Side-chain requirements of a minibinder against TonB

A tryptophan near the C-terminus is the most distinctive residue of the site considered here, on protein TonB from Alphaproteobacteria. It lies on a strand, beside a helical region that mixes hydrophobic and basic side chains. The binder is a 71-residue minibinder with two helices joined by a loop. All structures and outcomes below come from a prediction model, and real binding may differ.

Target sequence: MINVKTVLKVAALVSALSLPLSFAQTASAGDIKSWQTSIVKLVAKKQVYPRAAMADELEGKAKVKISIDRSGAITSHELIESSGHEVFDQEVEALVARINPLPTPPAELSDNNLSFVLPLTWAIN

Starting binder sequence: SLVTPGERERMRRAFEKEFREQIANAQEALGGPVSPAAVEELFEELRGDVRENFERLMREINEARRAAAAQ

Structure prediction before any mutation:
């Protein structure tokens, strides 16, 4: 059972020291979720449908692997699934530049988990 | 000619549907919740930004159509 009472009673946390599951200390899942949500918001805010693609009625999907350092700075990115259209693949490059730096990752996210795949879609019918 | 009101509304619905799909895909890729309720909550939080981005796209399309008509 997720211990909401331990989280809500953080001021009384030591009174429940025999709770080895660290109910108040399991906020790391929430911190990671909040961080992931902030990335989703940032990408949604900065994503652009290129005008040339709109004029040609192009649609596409791509996947970019993004790696960051502990500060949130993007250290590398790799287009692991091309959209098949240079206009979208170039927009991936521009988007990565516009979202850099990402929000600082929480300490609970280990250094081995500072890379993720971001799916991108361009479809307006 | 310029984007008509009916065309604009159809495009807005498609644009918003695409944003919801992008949110769901990004949440799934990042290990977050992908329930319709969670996706809708984020979309509503971003609605102002979604509207601003859509309006910019509409202006760009109309500008492109004017330029094409002038040639």
């Amino acid at each position: 059972m997720i211990n909401v009472k331990t989280v809500l009673k953080v001021a009384a946390l030591v009174s429940a020291l025999s709770l080895p599951l660290s109910f108040a200390q399991t906020a790391s899942a929430g911190d990671i979720k909040s961080w992931q949500t902030s990335i989703v918001k940032l990408v949604a805010k900065k994503q652009v449908y290129p005008r040339a693609a709109m004029a040609d009625e192009l649609e596409g999907k791509a996947k970019v692997k993004i790696s960051i350092d502990r500060s949130g700075a993007i250290t590398s990115h790799e287009l692991i699934e091309s959209s098949g259209h240079e206009v979208f693949d170039q927009e991936v490059e521009a988007l990565v530049a516009r979202i850099n730096p990402l929000p600082t990752p929480p300490a609970e996210l280990s250094d081995n988990n500072l890379s993720f795949v971001l799916p991108l879609t361009w479809a307006i019918n | 000619s310029l984007v008509t009101p009916g065309e604009r509304e159809r495009m807005r619905r498609a644009f918003e549907k695409e944003f919801r799909e992008q949110i769901a895909n990004a949440q799934e890729a990042l290990g977050g919740p992908v329930s319709p309720a969670a996706v809708e909550e984020l979309f509503e939080e971003l609605r102002g930004d979604v509207r601003e981005n859509f309006e910019r796209l509409m202006r760009e399309i109309n500008e492109a159509r004017r330029a094409a008509a002038a040639q």

Each trial mutates the binder and is compared with the running best, initially the starting design.

Trial 1. Gln22Asn raises predicted affinity sharply and is carried forward. The starting design cannot be placed reliably on the target, whereas Asn22, in the first helix, rests against target Thr121 and hydrogen-bonds to its backbone. Being one methylene shorter probably puts the amide at a suitable distance from the strand.

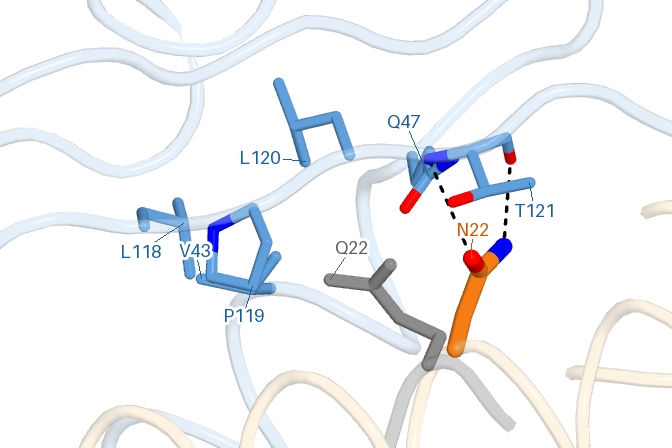
Gln22Asn near target Gln47, Leu120 and Thr121, with the old side chain gray, the new one orange and target residues blue. In every panel, a dashed line is a polar contact in that particular model; the text follows the consensus of the predictions, so the two can differ.

Trial 2. With Asn22Leu + Leu46Tyr + Glu60Asn, predicted affinity falls steeply. Previously Leu46 met target Lys41 and Glu60 met target Arg51; now no dependable binding mode emerges. A leucine side chain cannot reproduce the hydrogen bond of Asn22, although any of the three mutations may contribute.

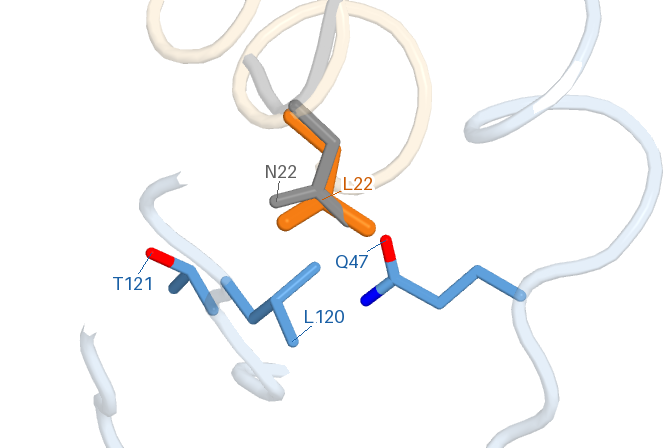
Asn22Leu, superimposed on the earlier pose, beside target Gln47, Leu120 and Thr121.

Trial 3. Asn22Asp causes a large fall in predicted affinity, and the binder's placement becomes uncertain. Aspartate is about the size of asparagine but is charged and lacks its hydrogen-bond donor, which suggests that size alone is insufficient here.

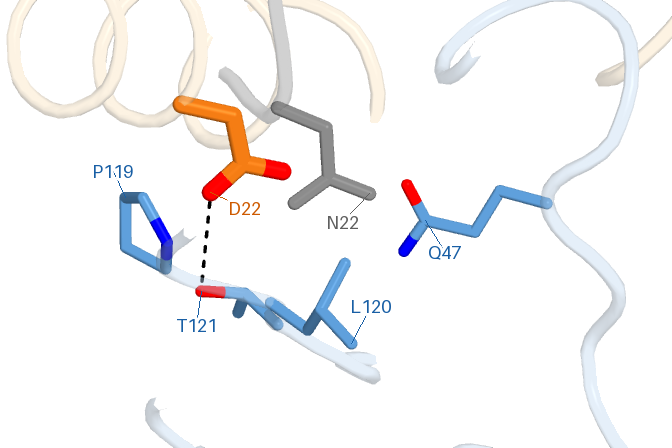
Asn22Asp with target Gln47, Pro119, Leu120 and Thr121.

Trial 4. Leu42Tyr + Leu46Tyr + Leu57Phe lowers predicted affinity greatly. In the running best, these second-helix leucines together cover target Thr37, Lys41 and Met54. Aromatic rings may be too bulky for that surface, but without a reliable model of the complex the cause stays open.

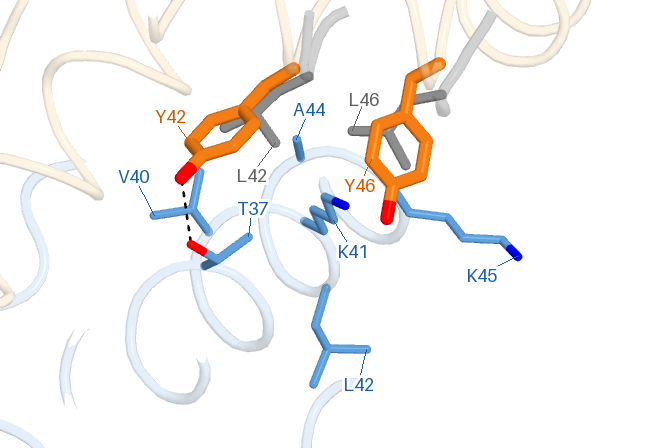
Leu42Tyr and Leu46Tyr near target Thr37, Val40, Lys41 and Lys45.

Trial 5. Glu18Thr brings a large rise in predicted affinity and joins the running best. Like glutamate, threonine lies against target Tyr49 and Trp122 and hydrogen-bonds to the backbone of Ala123. Binder Met11, Ala14 and Phe15 now reach target Met54, while Ala29, Leu42 and Leu46 give up contacts. The shorter side chain plausibly lets the early part of the first helix settle closer.

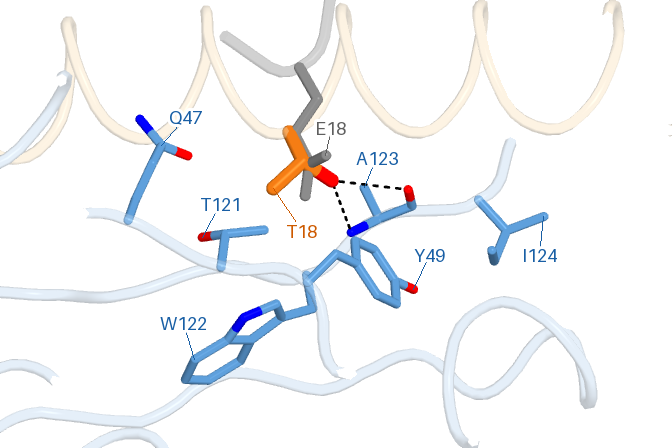
Glu18Thr among target Tyr49, Trp122 and Ala123.

Trial 6. Asn22Asp, now alongside Thr18, again makes predicted affinity fall sharply. Hydrogen bonds to target Gln47 and the Thr121 backbone persist, but packing against Leu120 disappears. The likely cost is a negative charge partly buried where a neutral amide sat.

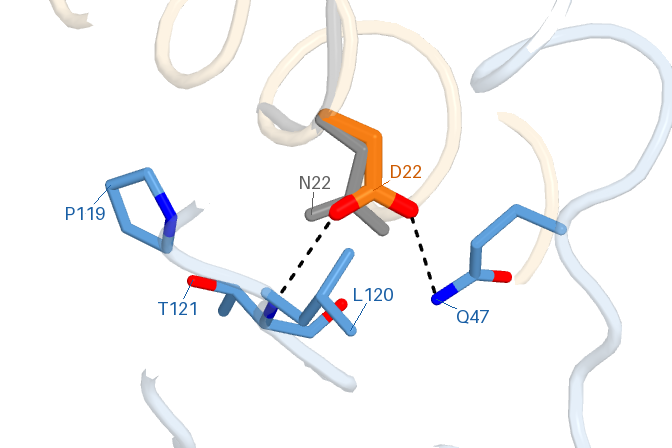
Asn22Asp beside target Gln47, Leu120 and Thr121.

Trial 7. Arg10Gln leaves predicted affinity about the same and is not kept. Arginine only grazes target Glu57, and glutamine finds no lasting partner, so this potential charge pair at the edge of the interface appears to add little.

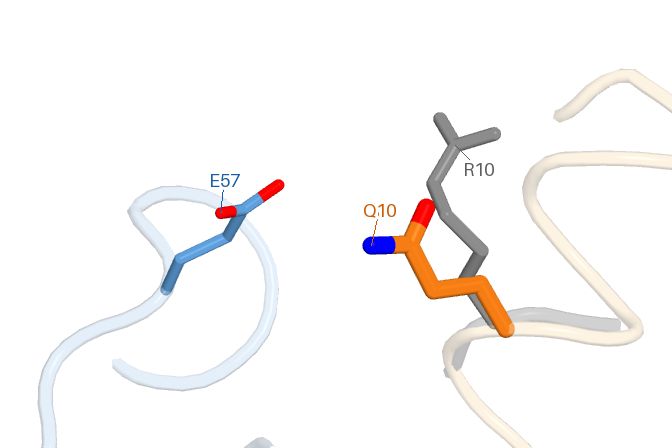
Arg10Gln and target Glu57.

Trial 8. With Ala29Leu, predicted affinity falls. Alanine, late in the first helix, skims the target strand from Phe116 to Pro119. Leucine presses on Val117 and Pro119, but binder Asn25 loses its hydrogen bond to the Pro119 backbone, and Asn22 shifts its packing from target Leu120 to Thr121. The added bulk may disturb the alignment of helix and strand.

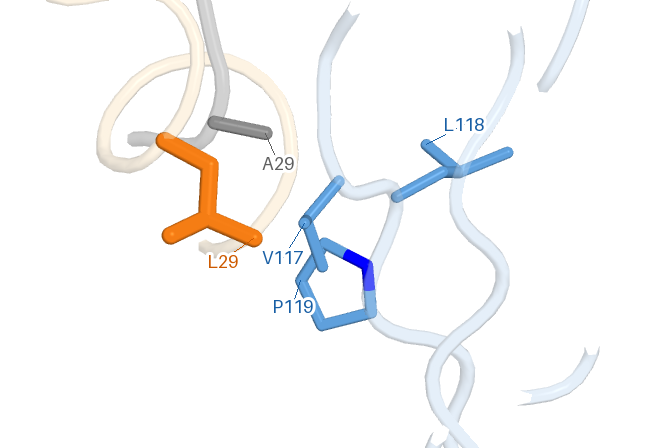
Ala29Leu against target Val117, Leu118 and Pro119.

Trial 9. Ala26Ile makes no appreciable difference to predicted affinity, and alanine stays. Isoleucine extends the contact with target Val40 to Val43 and Pro119. Losses elsewhere, including that of binder Thr18 against target Trp122, may offset the extra hydrophobic packing.

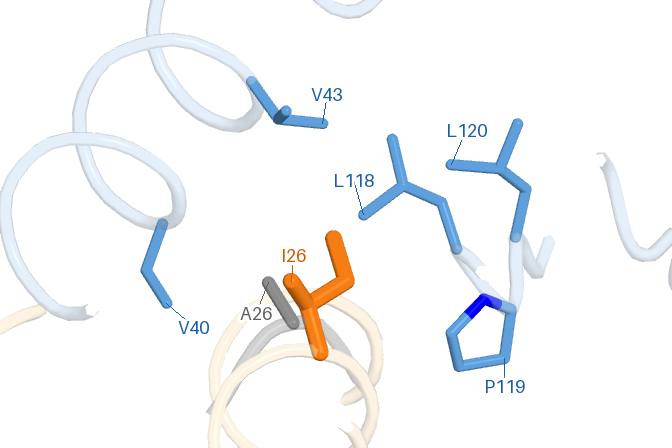
Ala26Ile near target Val40, Val43 and Pro119.

Trial 10. Phe15Ile + Leu30Arg + Asp49Glu lowers predicted affinity. Positions 15 and 49 retain their partners. Arg30 still meets target Gln36, but lacks leucine's contacts with Ile39 and Phe116 and the bond from its own backbone to Gln36; binder Asn25 also loses its bond to target Pro119. A charge probably suits this hydrophobic patch poorly, though that mutation is not tested alone.

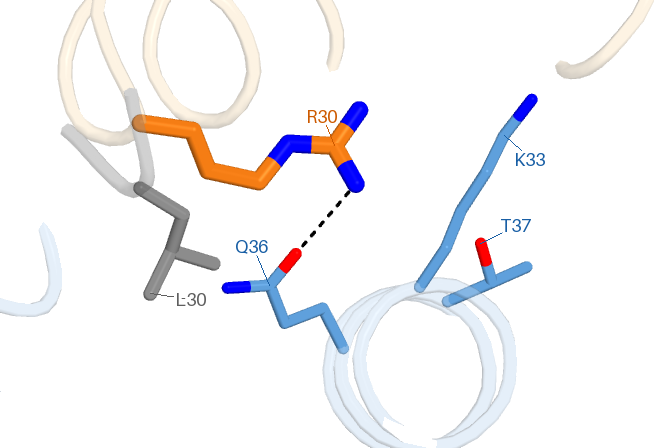
Leu30Arg near target Lys33, Gln36 and Thr37, with the old binder superimposed on the new pose.

Trial 11. Predicted affinity falls steeply with Leu57Trp. Leucine, in the second helix, sits against target Arg51 and Met54. Tryptophan trades Arg51 for Tyr49, bonding to its backbone, while binder Phe15 leaves Met54. The large indole may crowd this region at a cost that the new hydrogen bond cannot repay.

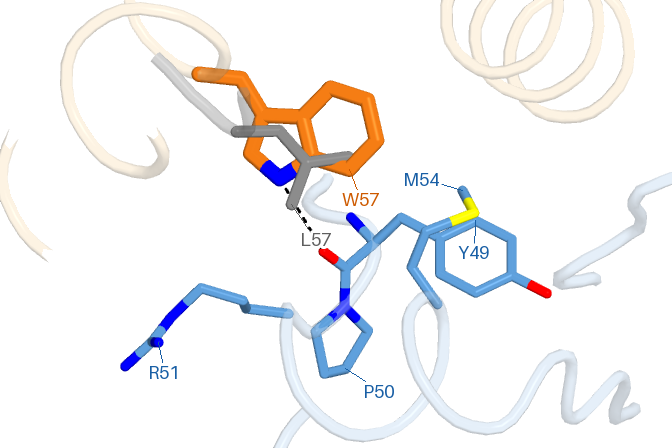
Leu57Trp among target Tyr49, Pro50, Arg51 and Met54.

Trial 12. With Lys17Leu + Gly32Leu + Leu42Ile, predicted affinity rises, and all three mutations are carried forward. Leu17 keeps lysine's contacts with target Ala123 and Asn125, without the hydrogen bond to the latter's backbone. In the loop, Leu32 reaches target Gln36, where glycine had no stable contact. Ile42 keeps target Val40 but leaves Lys41, which binder Glu45 and Leu46 now meet. Broader packing may explain the gain, which cannot be assigned to one mutation.

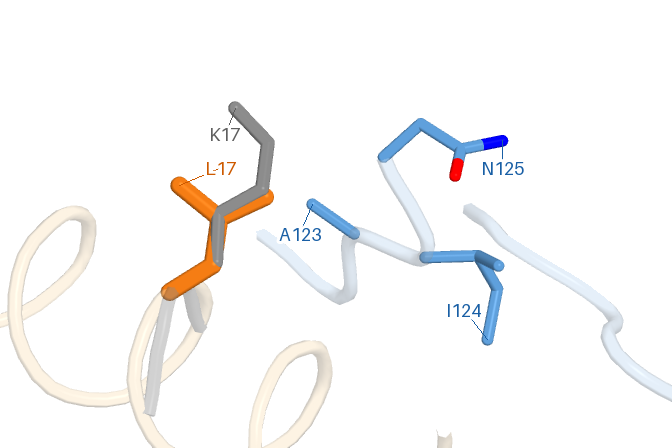
Lys17Leu beside target Ala123, Ile124 and Asn125.

Trial 13. Ile61Phe holds predicted affinity roughly level and is not adopted. The ring keeps target Arg51 and Met54 and adds Ala55, while binder Phe15 loses Met54. This late position in the second helix seems to tolerate bulk without profiting from it.

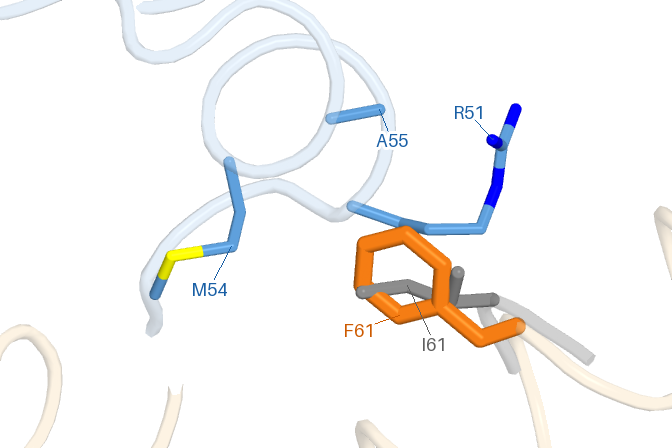
Ile61Phe with target Arg51, Met54 and Ala55.

Trial 14. Thr18Leu produces a large fall in predicted affinity. Leucine still touches target Tyr49 and Trp122, but the hydrogen bond to the Ala123 backbone is gone, and binder Ala14 and Phe15 part from target Met54. Both greater size and the missing hydroxyl probably count against it.

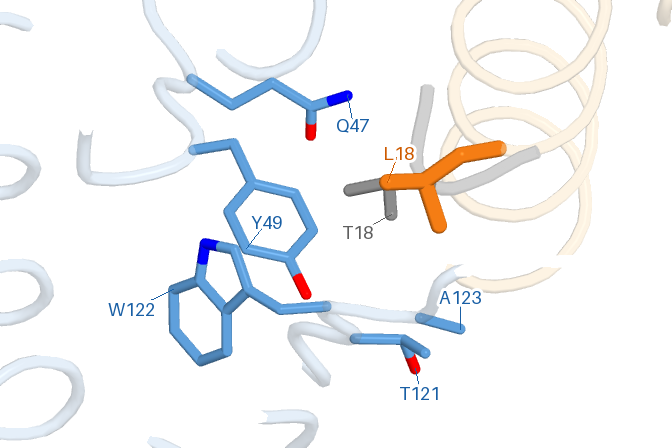
Thr18Leu among target Tyr49, Thr121, Trp122 and Ala123.

Trial 15. After Ile42Val, predicted affinity is essentially unchanged, and isoleucine remains. Valine merely brushes target Val40 and Lys41, so the firmer contact of isoleucine with Val40 appears dispensable.

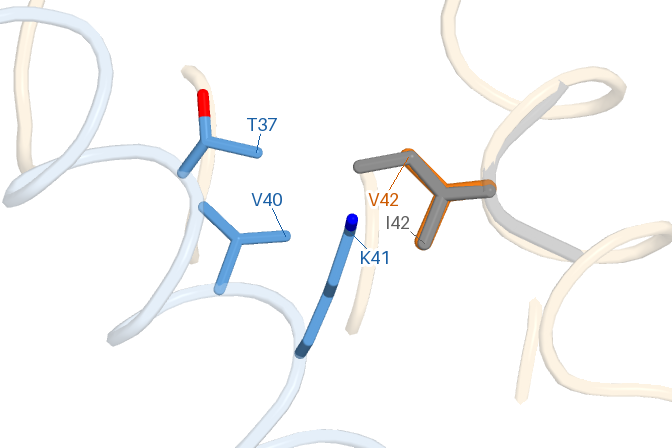
Ile42Val near target Thr37, Val40 and Lys41.

Trial 16. Phe19Pro + Glu21Tyr + Glu60Asp makes predicted affinity fall. Position 19 loses target Ala44, position 60 nearly loses Arg51, and the second helix sheds contacts with target Lys41 and Lys45. Tyr21 adds target Ala123 and binder Arg10 forms a salt bridge with target Glu57, yet these do not compensate. Proline may distort the first helix, although its effect is not isolated.

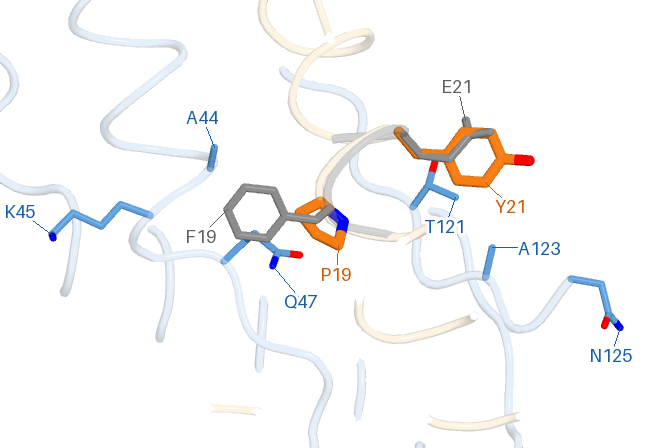
Phe19Pro and Glu21Tyr with target Ala44, Gln47, Thr121 and Ala123.

Trial 17. Ala64Gln scarcely alters predicted affinity and is set aside. Either residue touches target Arg51, and the longer polar side chain gains no hydrogen bond to the target.

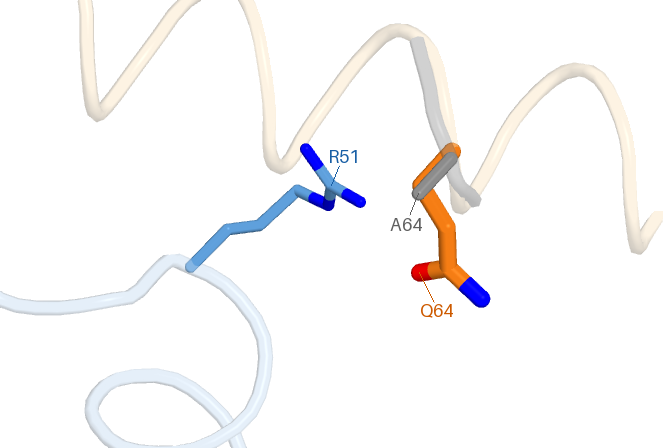
Ala64Gln beside target Arg51.

Trial 18. With Thr18Ser, predicted affinity stays about level, and threonine is retained. Serine loses target Trp122 but preserves the Tyr49 contact and the bond to the Ala123 backbone. Taken with the glutamate and leucine variants, this suggests that a small hydrogen-bonding side chain matters more than contact with the tryptophan.

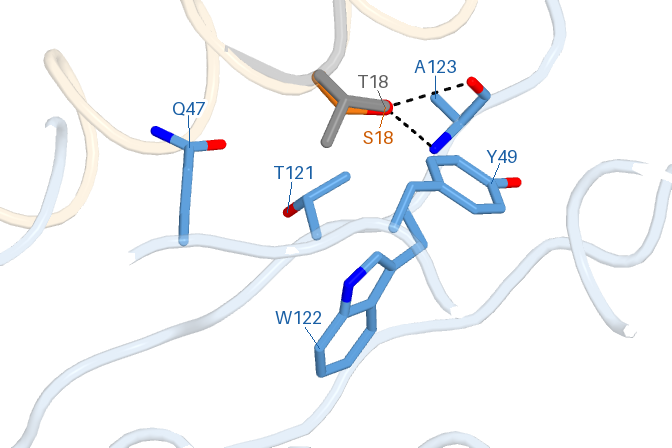
Thr18Ser near target Tyr49, Trp122 and Ala123.

The best design overall is that of trial 12, whose predicted affinity is far above that of the start and whose interface is modelled with confidence. It carries Lys17Leu + Glu18Thr + Gln22Asn + Gly32Leu + Leu42Ile.

Final binder sequence: SLVTPGERERMRRAFELTFRENIANAQEALGLPVSPAAVEEIFEELRGDVRENFERLMREINEARRAAAAQ

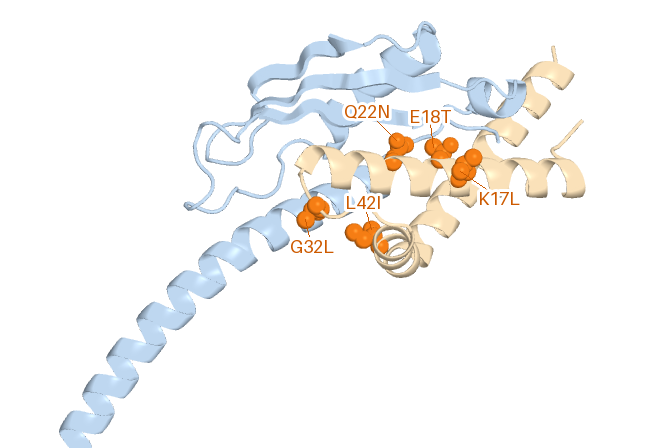
The whole final complex, with the target pale blue, the binder pale orange and side chains that differ from the start as orange spheres.

The predictions favor a binder whose first helix offers short, neutral polar side chains to the target's backbone from Pro119 to Ala123. Position 18 does best with threonine or serine, bonding to Ala123, and position 22 with asparagine, bonding to Thr121 and the nearby Gln47. Binder Asn25, never itself varied, extends this row of hydrogen bonds to Pro119.

Around this polar core, the favored packing is largely hydrophobic. Binder Met11, Ala14, Phe15, Leu57 and Ile61 surround target Met54, Leu30 covers target Ile39 and Phe116, and Leu32 meets target Gln36. The second helix also lies along target Lys41, Lys45 and Arg51, with a salt bridge from binder Glu45 to Lys41. Binder positions 10, 26, 42, 61 and 64 accept the single substitutions tried with little predicted effect.

The predictions disfavor glutamate or leucine at 18, glutamine or aspartate at 22, and added bulk at 29 or 57. Less certainly, because they appear only in combinations, they also argue against proline at 19, arginine at 30 and tyrosine at 42 or 46. Above all, they favor side chains that fit closely along the target strand and preserve the hydrogen bonds to its backbone.